# A two-helix binder for a Planctomycetia adenylate cyclase

How do you hold a surface that mixes oily patches with charges and exposed backbone? That is the problem at this site on an adenylate cyclase from Planctomycetia, where strands, loops and a helix meet. Nonpolar groups need covering, while polar groups that lose their water need new partners. All the structures and outcomes here are computed, not measured.

Our target, possibly one domain of the enzyme: MTAPAHWHSNIEIKARLRDLPAAREVAEAVMTSRLAEQWQRDTYFECRQGRLKLREINDEQAELIAYERADAGHSRASWYTITPIADPESFRAAMTSALGVRVTVEKQRAIYLYHNVRIHLDEVAELGSYLEFEAVLGEDIPPSQGHEQVAMLRQKFAISDEDVVAVSYADLLLEK

Our starting binder, 64 residues long: MTKEQAENIIEEIEKFQDALADYVKQANTPERFERLKEFAELANELLDVVKEKLREFIEEEEAR

Folding the sequences together gives this model.
Amino acid sequence: MTAPAHWHSNIEIKARLRDLPAAREVAEAVMTSRLAEQWQRDTYFECRQGRLKLREINDEQAELIAYERADAGHSRASWYTITPIADPESFRAAMTSALGVRVTVEKQRAIYLYHNVRIHLDEVAELGSYLEFEAVLGEDIPPSQGHEQVAMLRQKFAISDEDVVAVSYADLLLEK
Amino acid sequence: MTKEQAENIIEEIEKFQDALADYVKQANTPERFERLKEFAELANELLDVVKEKLREFIEEEEAR
Repeated sequence: MTAPAHWHSNIEIKARLRDLPAAREVAEAVMTSRLAEQWQRDTYFECRQGRLKLREINDEQAELIAYERADAGHSRASWYTITPIADPESFRAAMTSALGVRVTVEKQRAIYLYHNVRIHLDEVAELGSYLEFEAVLGEDIPPSQGHEQVAMLRQKFAISDEDVVAVSYADLLLEK
Repeated sequence: MTKEQAENIIEEIEKFQDALADYVKQANTPERFERLKEFAELANELLDVVKEKLREFIEEEEAR
């Protein structure tokens, strides 16, 4: 049998953006729909293995997320649990007091769709502008189609190999 | 923080801990099960510390 679907169901890329306004124009020209515009704050608590974080969205929603990344190197598998949090300010304070904070990632994220592909345009505090594509695979969308979609979008957005980023925003902030 | 806020946070943590246990059971190989179990044990250990501190706060508020 196969691994959980969400591990093997996406073709993904993250890249630095040199010109966010230009990227936004491209996104709006290719999109099939606009999903959301969100401010997000991810507070990563001290945890020696995996990630334990609170994600706050627009000061309206918050979620406690546990996340563990596989070491396999060939595909990145994630194990996570999400629980809604009603009062994120009090929750964050309690968690911070008991555990400490490893790093905080704040970003403004615009989310567009091109069919089954999620396009994220991010302005990340202290890091600058980034783009992500996530081609969601499924019964009707094989990996080869996902690769073709990402390649086409990469050309539309003029993303070069040197702009591609292999690590998370949290990793980038911790390296500073 | 109020006593009521602390009580609600404990409940949310307990819901999260229940969900995490269920998620570990969904692992599709013995190796992934063991890795998820190890992570879940760490996460629960940390969350139990948070709950303990919140319970101490609640006891202090009830004593006033």

The binder's first helix lays I9, I13 and F16 against the target, and its second contributes F39, L42, L46 and V50, among others. We compare each candidate with the baseline, the best design so far.

## 1. L36R/E38A

We begin on the second helix, where L36 rests on the target's W79 and E38 only grazes its Q49. Adding L36R/E38A should make binding essentially no different, so the baseline stays. R36 hardly reaches W79, and A38 remains peripheral. Neither original side chain seems essential here.

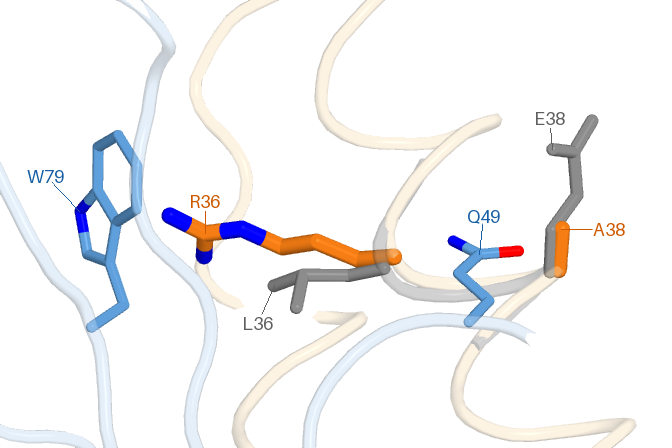
L36R/E38A beside target Q49 and W79, with old side chains gray, new ones orange and target residues blue. Only one of the repeated predictions is pictured each time, with dashes for its possible hydrogen bonds; the text counts only contacts that most of the models share.

## 2. L42Y/V50F

Binder L42 lies along target C47, R48 and Q49, while V50 sits against target M95, A98 and L99. L42Y/V50F is predicted to weaken binding sharply. The candidate has no reliable placement on the target. Both mutations put rings where smaller aliphatic groups fit, so crowding is plausible, though we cannot say at which position.

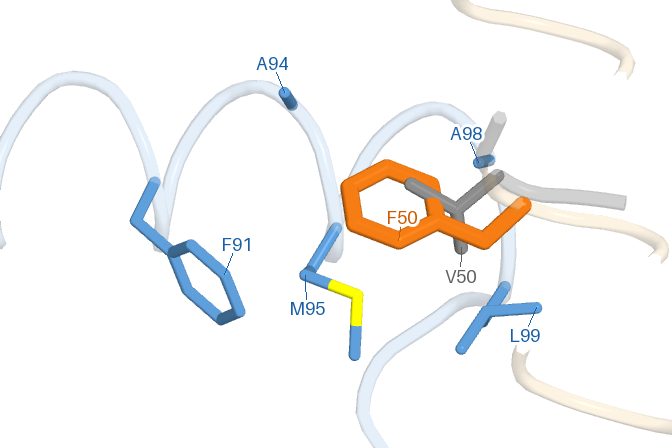
V50F with target F91, A94, M95, A98 and L99.

## 3. R32I/V50S

Here V50 changes along with R32, which leans on the target's W79. Grafting R32I/V50S onto the baseline greatly loosens its predicted grip. No convincing complex emerges. Serine offers a hydroxyl to a greasy patch, probably a poor exchange, but its effect is entangled with that of R32I.

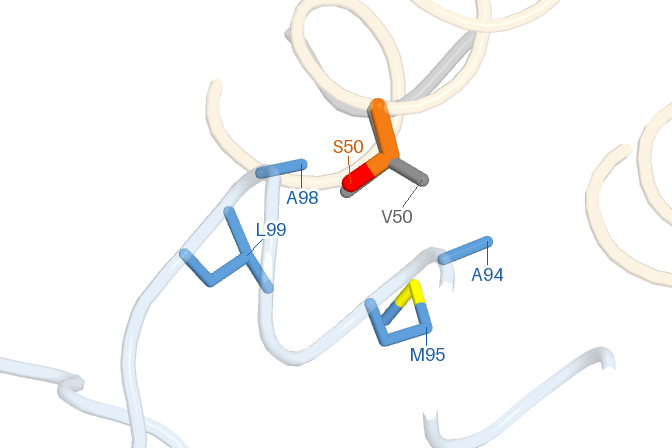
V50S with target A94, M95, A98 and L99.

## 4. L54F

Binder L54 just brushes the target's A94. Adding L54F should make binding much weaker. The model cannot settle on a binding position, and so faint an original contact does little to explain why. Perhaps the ring disturbs the way the binder's own helices pack.

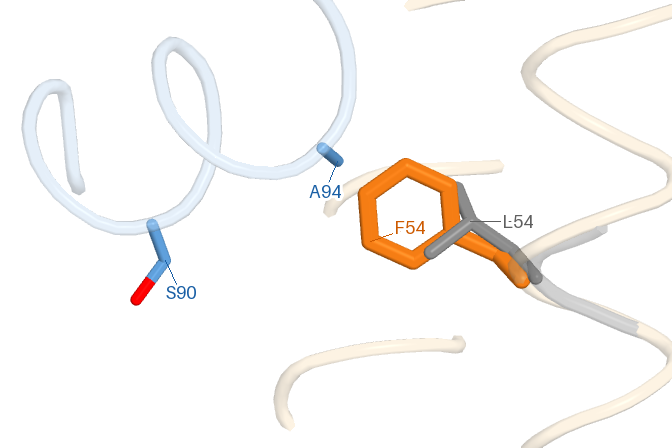
L54F, overlaid on the earlier design's pose, near target S90 and A94.

## 5. Q26I

Q26, on the binder's first helix, has no lasting contact with the target. Q26I is predicted to strengthen binding, and it becomes our baseline. I26 reaches target A5 and W79. Elsewhere, binder R35 gains a backbone hydrogen bond to target Q49, and F39 meets target R51. The likely benefit is that an idle polar group gives way to one that buries nonpolar surface.

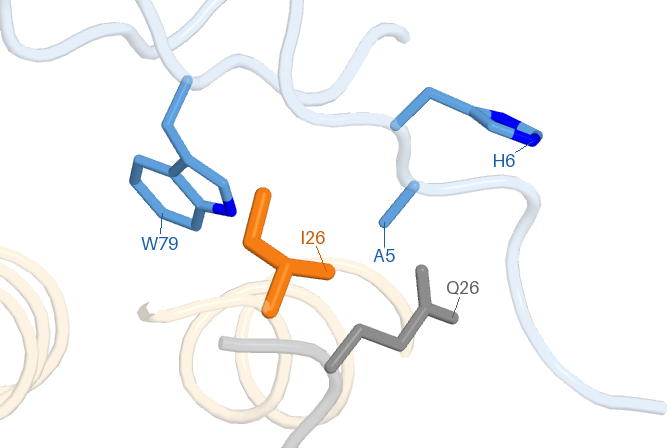
Q26I with target A5, H6 and W79.

## 6. E12V/E38D

Binder E12 touches target I85 and hydrogen-bonds to the backbone of target A86; E38 still skims target Q49. Grafting on E12V/E38D should loosen the grip considerably. We get no trustworthy pose. Valine's side chain cannot make that hydrogen bond, and both new residues are poorer helix formers, so either mutation could contribute.

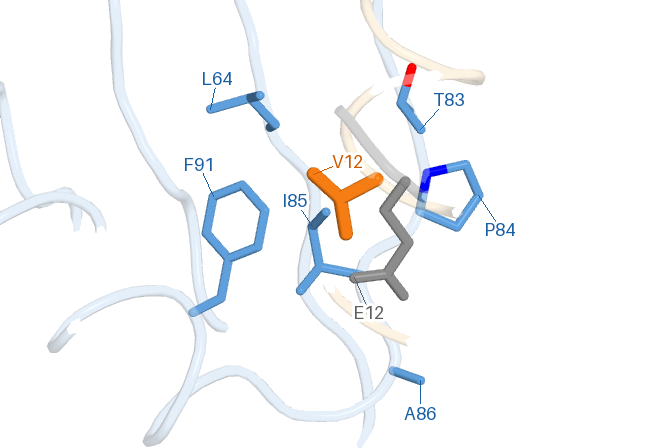
E12V, overlaid on the earlier design's pose, near target I85, A86 and F91.

## 7. R32L/V50I

In this baseline, R32 contacts target W7 and A70, and V50 nestles among target A94, M95, A98 and L99. Adding R32L/V50I should make binding far weaker. The binder's placement becomes uncertain. Isoleucine is only one carbon larger than valine, which may mean a very tight fit, although R32L could also be responsible.

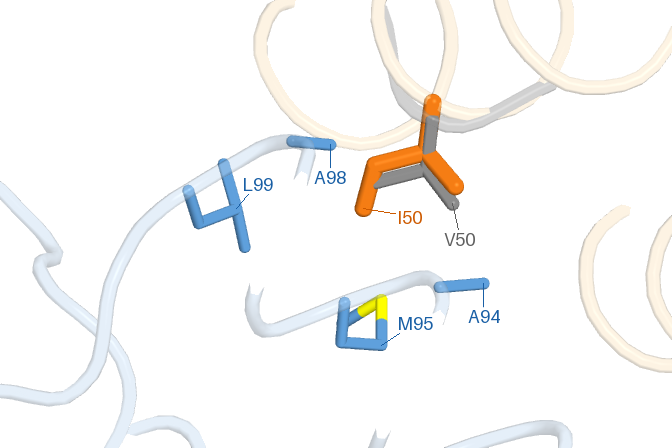
V50I with target A94, M95, A98 and L99.

## 8. L36M/F39S

Binder L36 now touches target E68, and F39 spreads across target Q49, G50, R51, A66, Y67 and E68. L36M/F39S is predicted to weaken binding. M36 finds no steady partner, and S39 scarcely reaches E68. Binder I26, R35 and L42 also lose contacts, though L47 picks up target L52. Losing the broad ring is the likelier cause, but the pair doesn't isolate it.

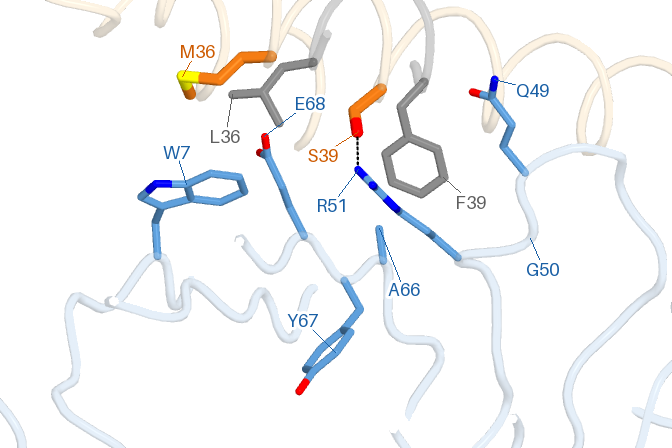
L36M/F39S with target W7, Q49, G50, R51, A66, Y67 and E68.

## 9. M1T/L47M

The binder's M1 rests on target S90, and its L47 on target M95. Grafting M1T/L47M onto the baseline markedly loosens its modelled grip. T1 falls out of contact while M47 keeps M95. Binder F16 also loses target I65, and R35 its backbone bond to target Q49. Such scattered losses suggest a shift in seating, which we cannot pin on either mutation.

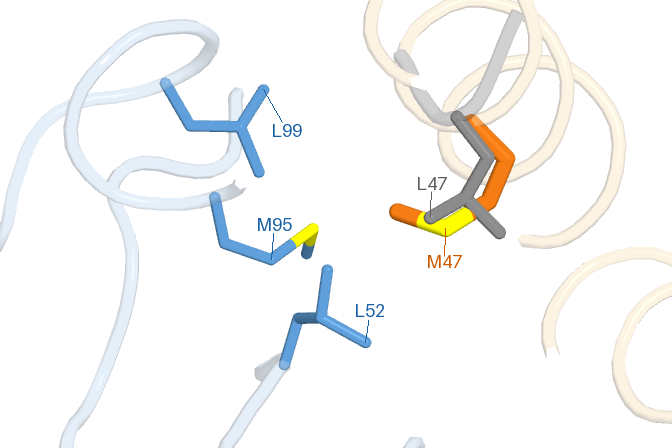
L47M with target L52, M95 and L99.

## 10. I9Y

Binder I9 sits against S90 and F91 on the target's helix. Adding I9Y should make binding much weaker. There is no dependable pose to inspect. A long, rigid ring with a polar tip probably cannot fit where the compact isoleucine does.

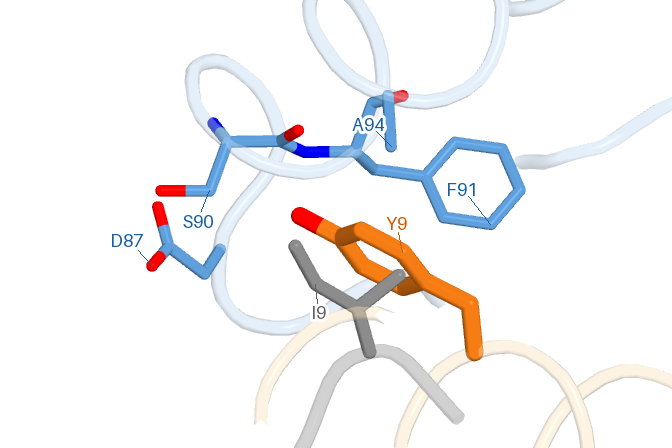
I9Y with target D87, S90, F91 and A94.

## 11. Y23A

Binder Y23 lies along target W79, Y80 and T81. Y23A is predicted to strengthen binding, and we carry it forward with Q26I. Alanine keeps only W79, while binder I26 gains target H6. So a side chain can touch more and help less: removing the ring may let this part of the helix settle more comfortably.

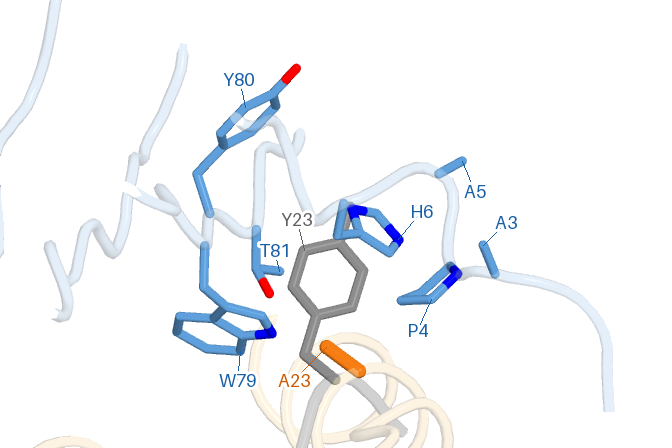
Y23A with target A5, H6, W79, Y80 and T81.

## 12. E12G/K53E

We return to E12, with its hold on target I85 and the A86 backbone, and pair it with K53, which touches target A98. Grafting on E12G/K53E loosens the predicted grip. E53 still meets A98, but G12 loses both partners and merely grazes target T83. The missing hydrogen bond and glycine's flexibility are plausible costs, though the charge reversal may matter too.

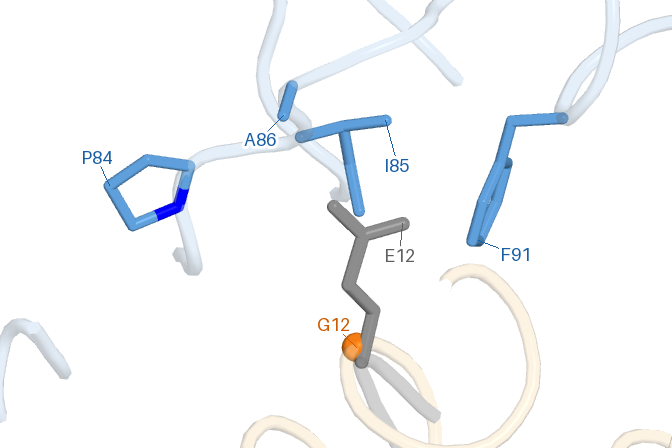
E12G with target P84, I85, A86 and F91.

## 13. V50M

Now V50 changes alone, in its niche among target A94, M95, A98 and L99. Adding V50M should make binding far weaker. Methionine keeps those neighbours and reaches target F45 and F91 too, but binder L42 loses target C47, and L54 loses A94. The longer chain may prop the helix out of position. That would fit a need for valine's size, as the earlier paired mutations hint.

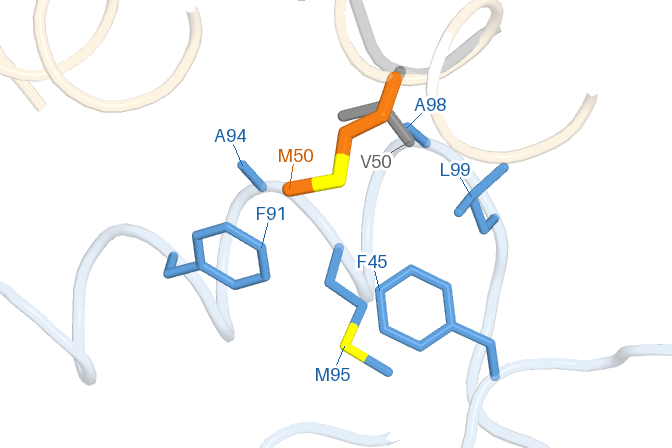
V50M with target F45, F91, A94, M95, A98 and L99.

## 14. I9A

Back to binder I9, against target S90 and F91. I9A is predicted to weaken binding substantially. Alanine retains F91 alone; binder Q5 moves against S90, and I26 loses target H6. Taken with I9Y, this suggests a space that isoleucine fills, alanine underfills and tyrosine overcrowds.

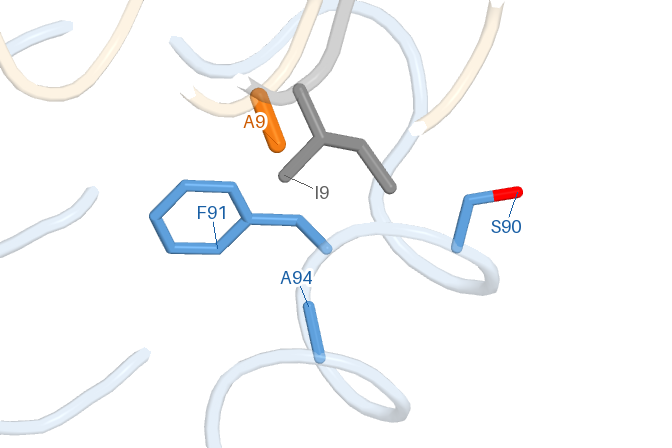
I9A with target S90, F91 and A94.

## 15. R35N

Binder R35 forms a salt bridge with target E68 and a hydrogen bond to the backbone of target R69. Grafting on R35N leaves the predicted grip about unchanged, and we keep arginine. N35 gives up both interactions and only skims target Q49. Binder L20 gains target T81, while I26 loses target H6. An exposed salt bridge may barely repay the cost of displacing water.

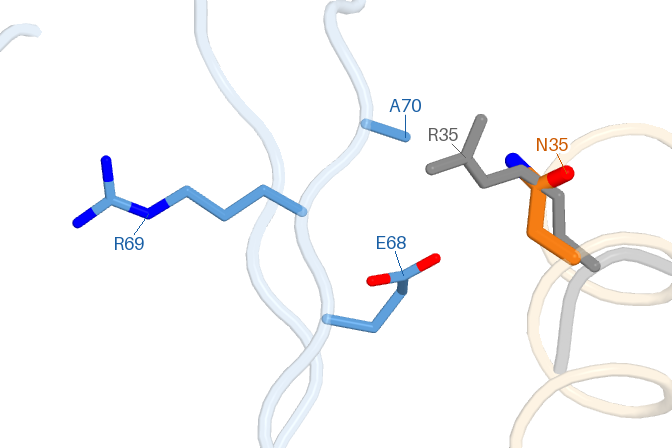
R35N with target E68, R69 and A70.

## 16. A23L/F39Y

Binder A23 touches target W79, and F39 covers target Q49, G50, A66, Y67, E68 and W79. Adding A23L/F39Y should make binding much weaker. L23 keeps W79, but Y39 holds only Q49 and G50, and binder Q5, I26 and R32 lose contacts too. The added hydroxyl may displace the ring, or renewed bulk at 23 may lift the helix.

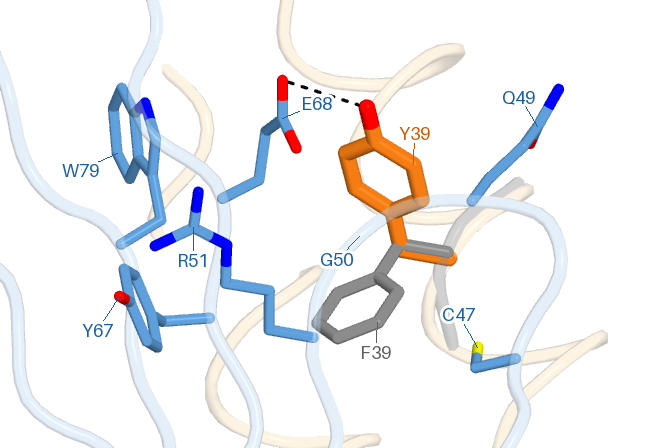
F39Y with target Q49, G50, Y67, E68 and W79.

## 17. E12D/R32V

Binder E12 still holds target I85 and the A86 backbone, while R32 lies on target W7. E12D/R32V is predicted to strengthen binding, giving us a new baseline. D12 preserves both interactions with a shorter chain, and V32 sits on target W79. Binder L20 and A23 leave W79, and I26 leaves target H6. In exchange, A23 meets W7, and binder A19 gains a backbone hydrogen bond to W7 and contact with target T81. This repacking may explain the gain, but neither mutation can claim it alone.

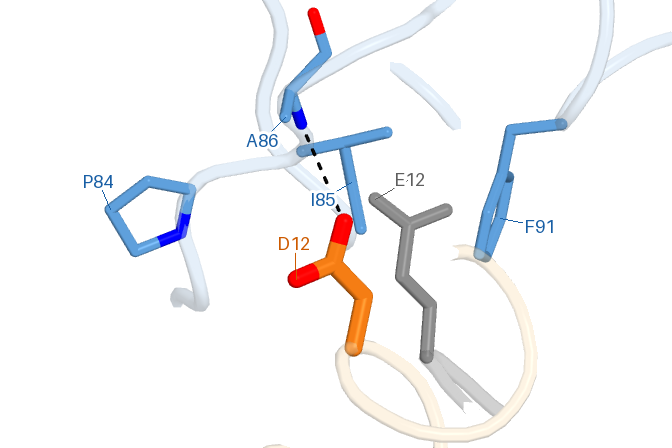
E12D with target P84, I85, A86 and F91.

## 18. R35E

Binder R35 now bridges to target E68 and D71, and hydrogen-bonds to target Q49 and R69. Grafting on R35E loosens the predicted grip. E35 keeps the backbone bond to Q49 but puts negative charge beside E68. Binder Q5 and A19 lose hydrogen bonds, although L20, A23 and F39 regain target W79. Since neutral asparagine was tolerated in the previous baseline, repulsion seems a better explanation than the missing salt bridges.

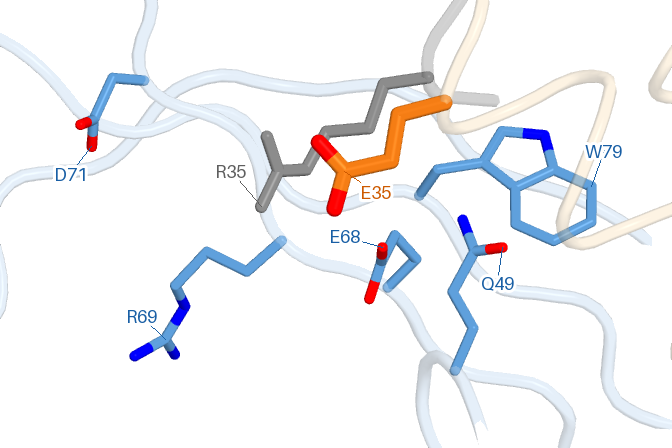
R35E with target Q49, E68, R69, D71 and W79.

## 19. L54W

Binder L54 again has only a glancing contact with target A94. Adding L54W should make binding far weaker. Tryptophan lies against A94 and hydrogen-bonds to its backbone, and binder M1, I9 and R35 gain contacts. Yet Q5 loses its bond to target D87, and A19 loses target W7 and T81. As with phenylalanine, a bulky ring here may disturb the binder's overall fit.

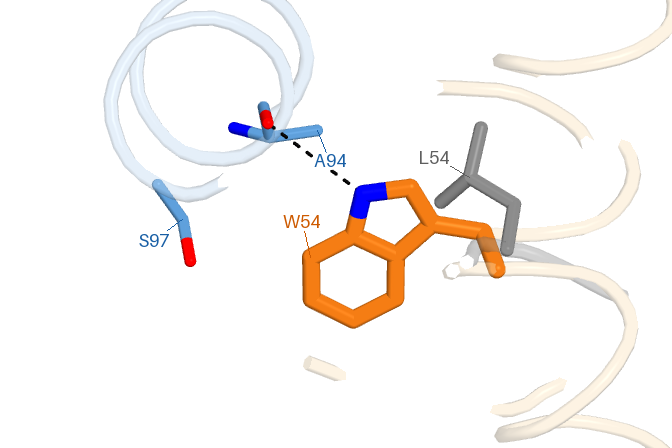
L54W with target A94 and S97.

## What this target wants

The best design is candidate 17, carrying E12D/Y23A/Q26I/R32V. Its modelled interface is confident, and it is predicted to bind far better than the start.

Its sequence: MTKEQAENIIEDIEKFQDALADAVKIANTPEVFERLKEFAELANELLDVVKEKLREFIEEEEAR

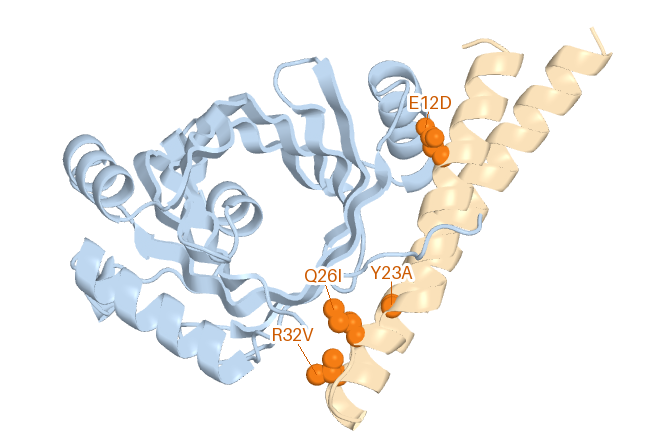
The final complex, target pale blue and binder pale orange, with side chains that differ from the start as orange spheres.

The predictions favor a closely fitted nonpolar core. Keep isoleucine at binder position 9, against target S90 and F91, and valine at 50, against target A94 through L99. Phenylalanine looks best at 39, over target Q49, G50 and A66 through E68, though it only changed in pairs. Binder F16 covers the target's strands, with I13 and L46 adding nonpolar contact, but these go untested.

Near the target's W7 and W79, the predictions favor modest nonpolar side chains: alanine at binder position 23, isoleucine at 26, which finally rests on target W7, H8 and S9, and valine at 32. That valine comes paired with aspartate at 12, which keeps the hydrogen bond to the target's A86 backbone. At binder position 35, facing target E68 and D71, positive or neutral is acceptable.

What the predictions disfavor is negative charge at binder position 35, large rings at 54, tyrosine or alanine at 9, and extra length at 50. On this surface, a side chain that reaches more of the target seems to help only if the rest of the binder stays well seated.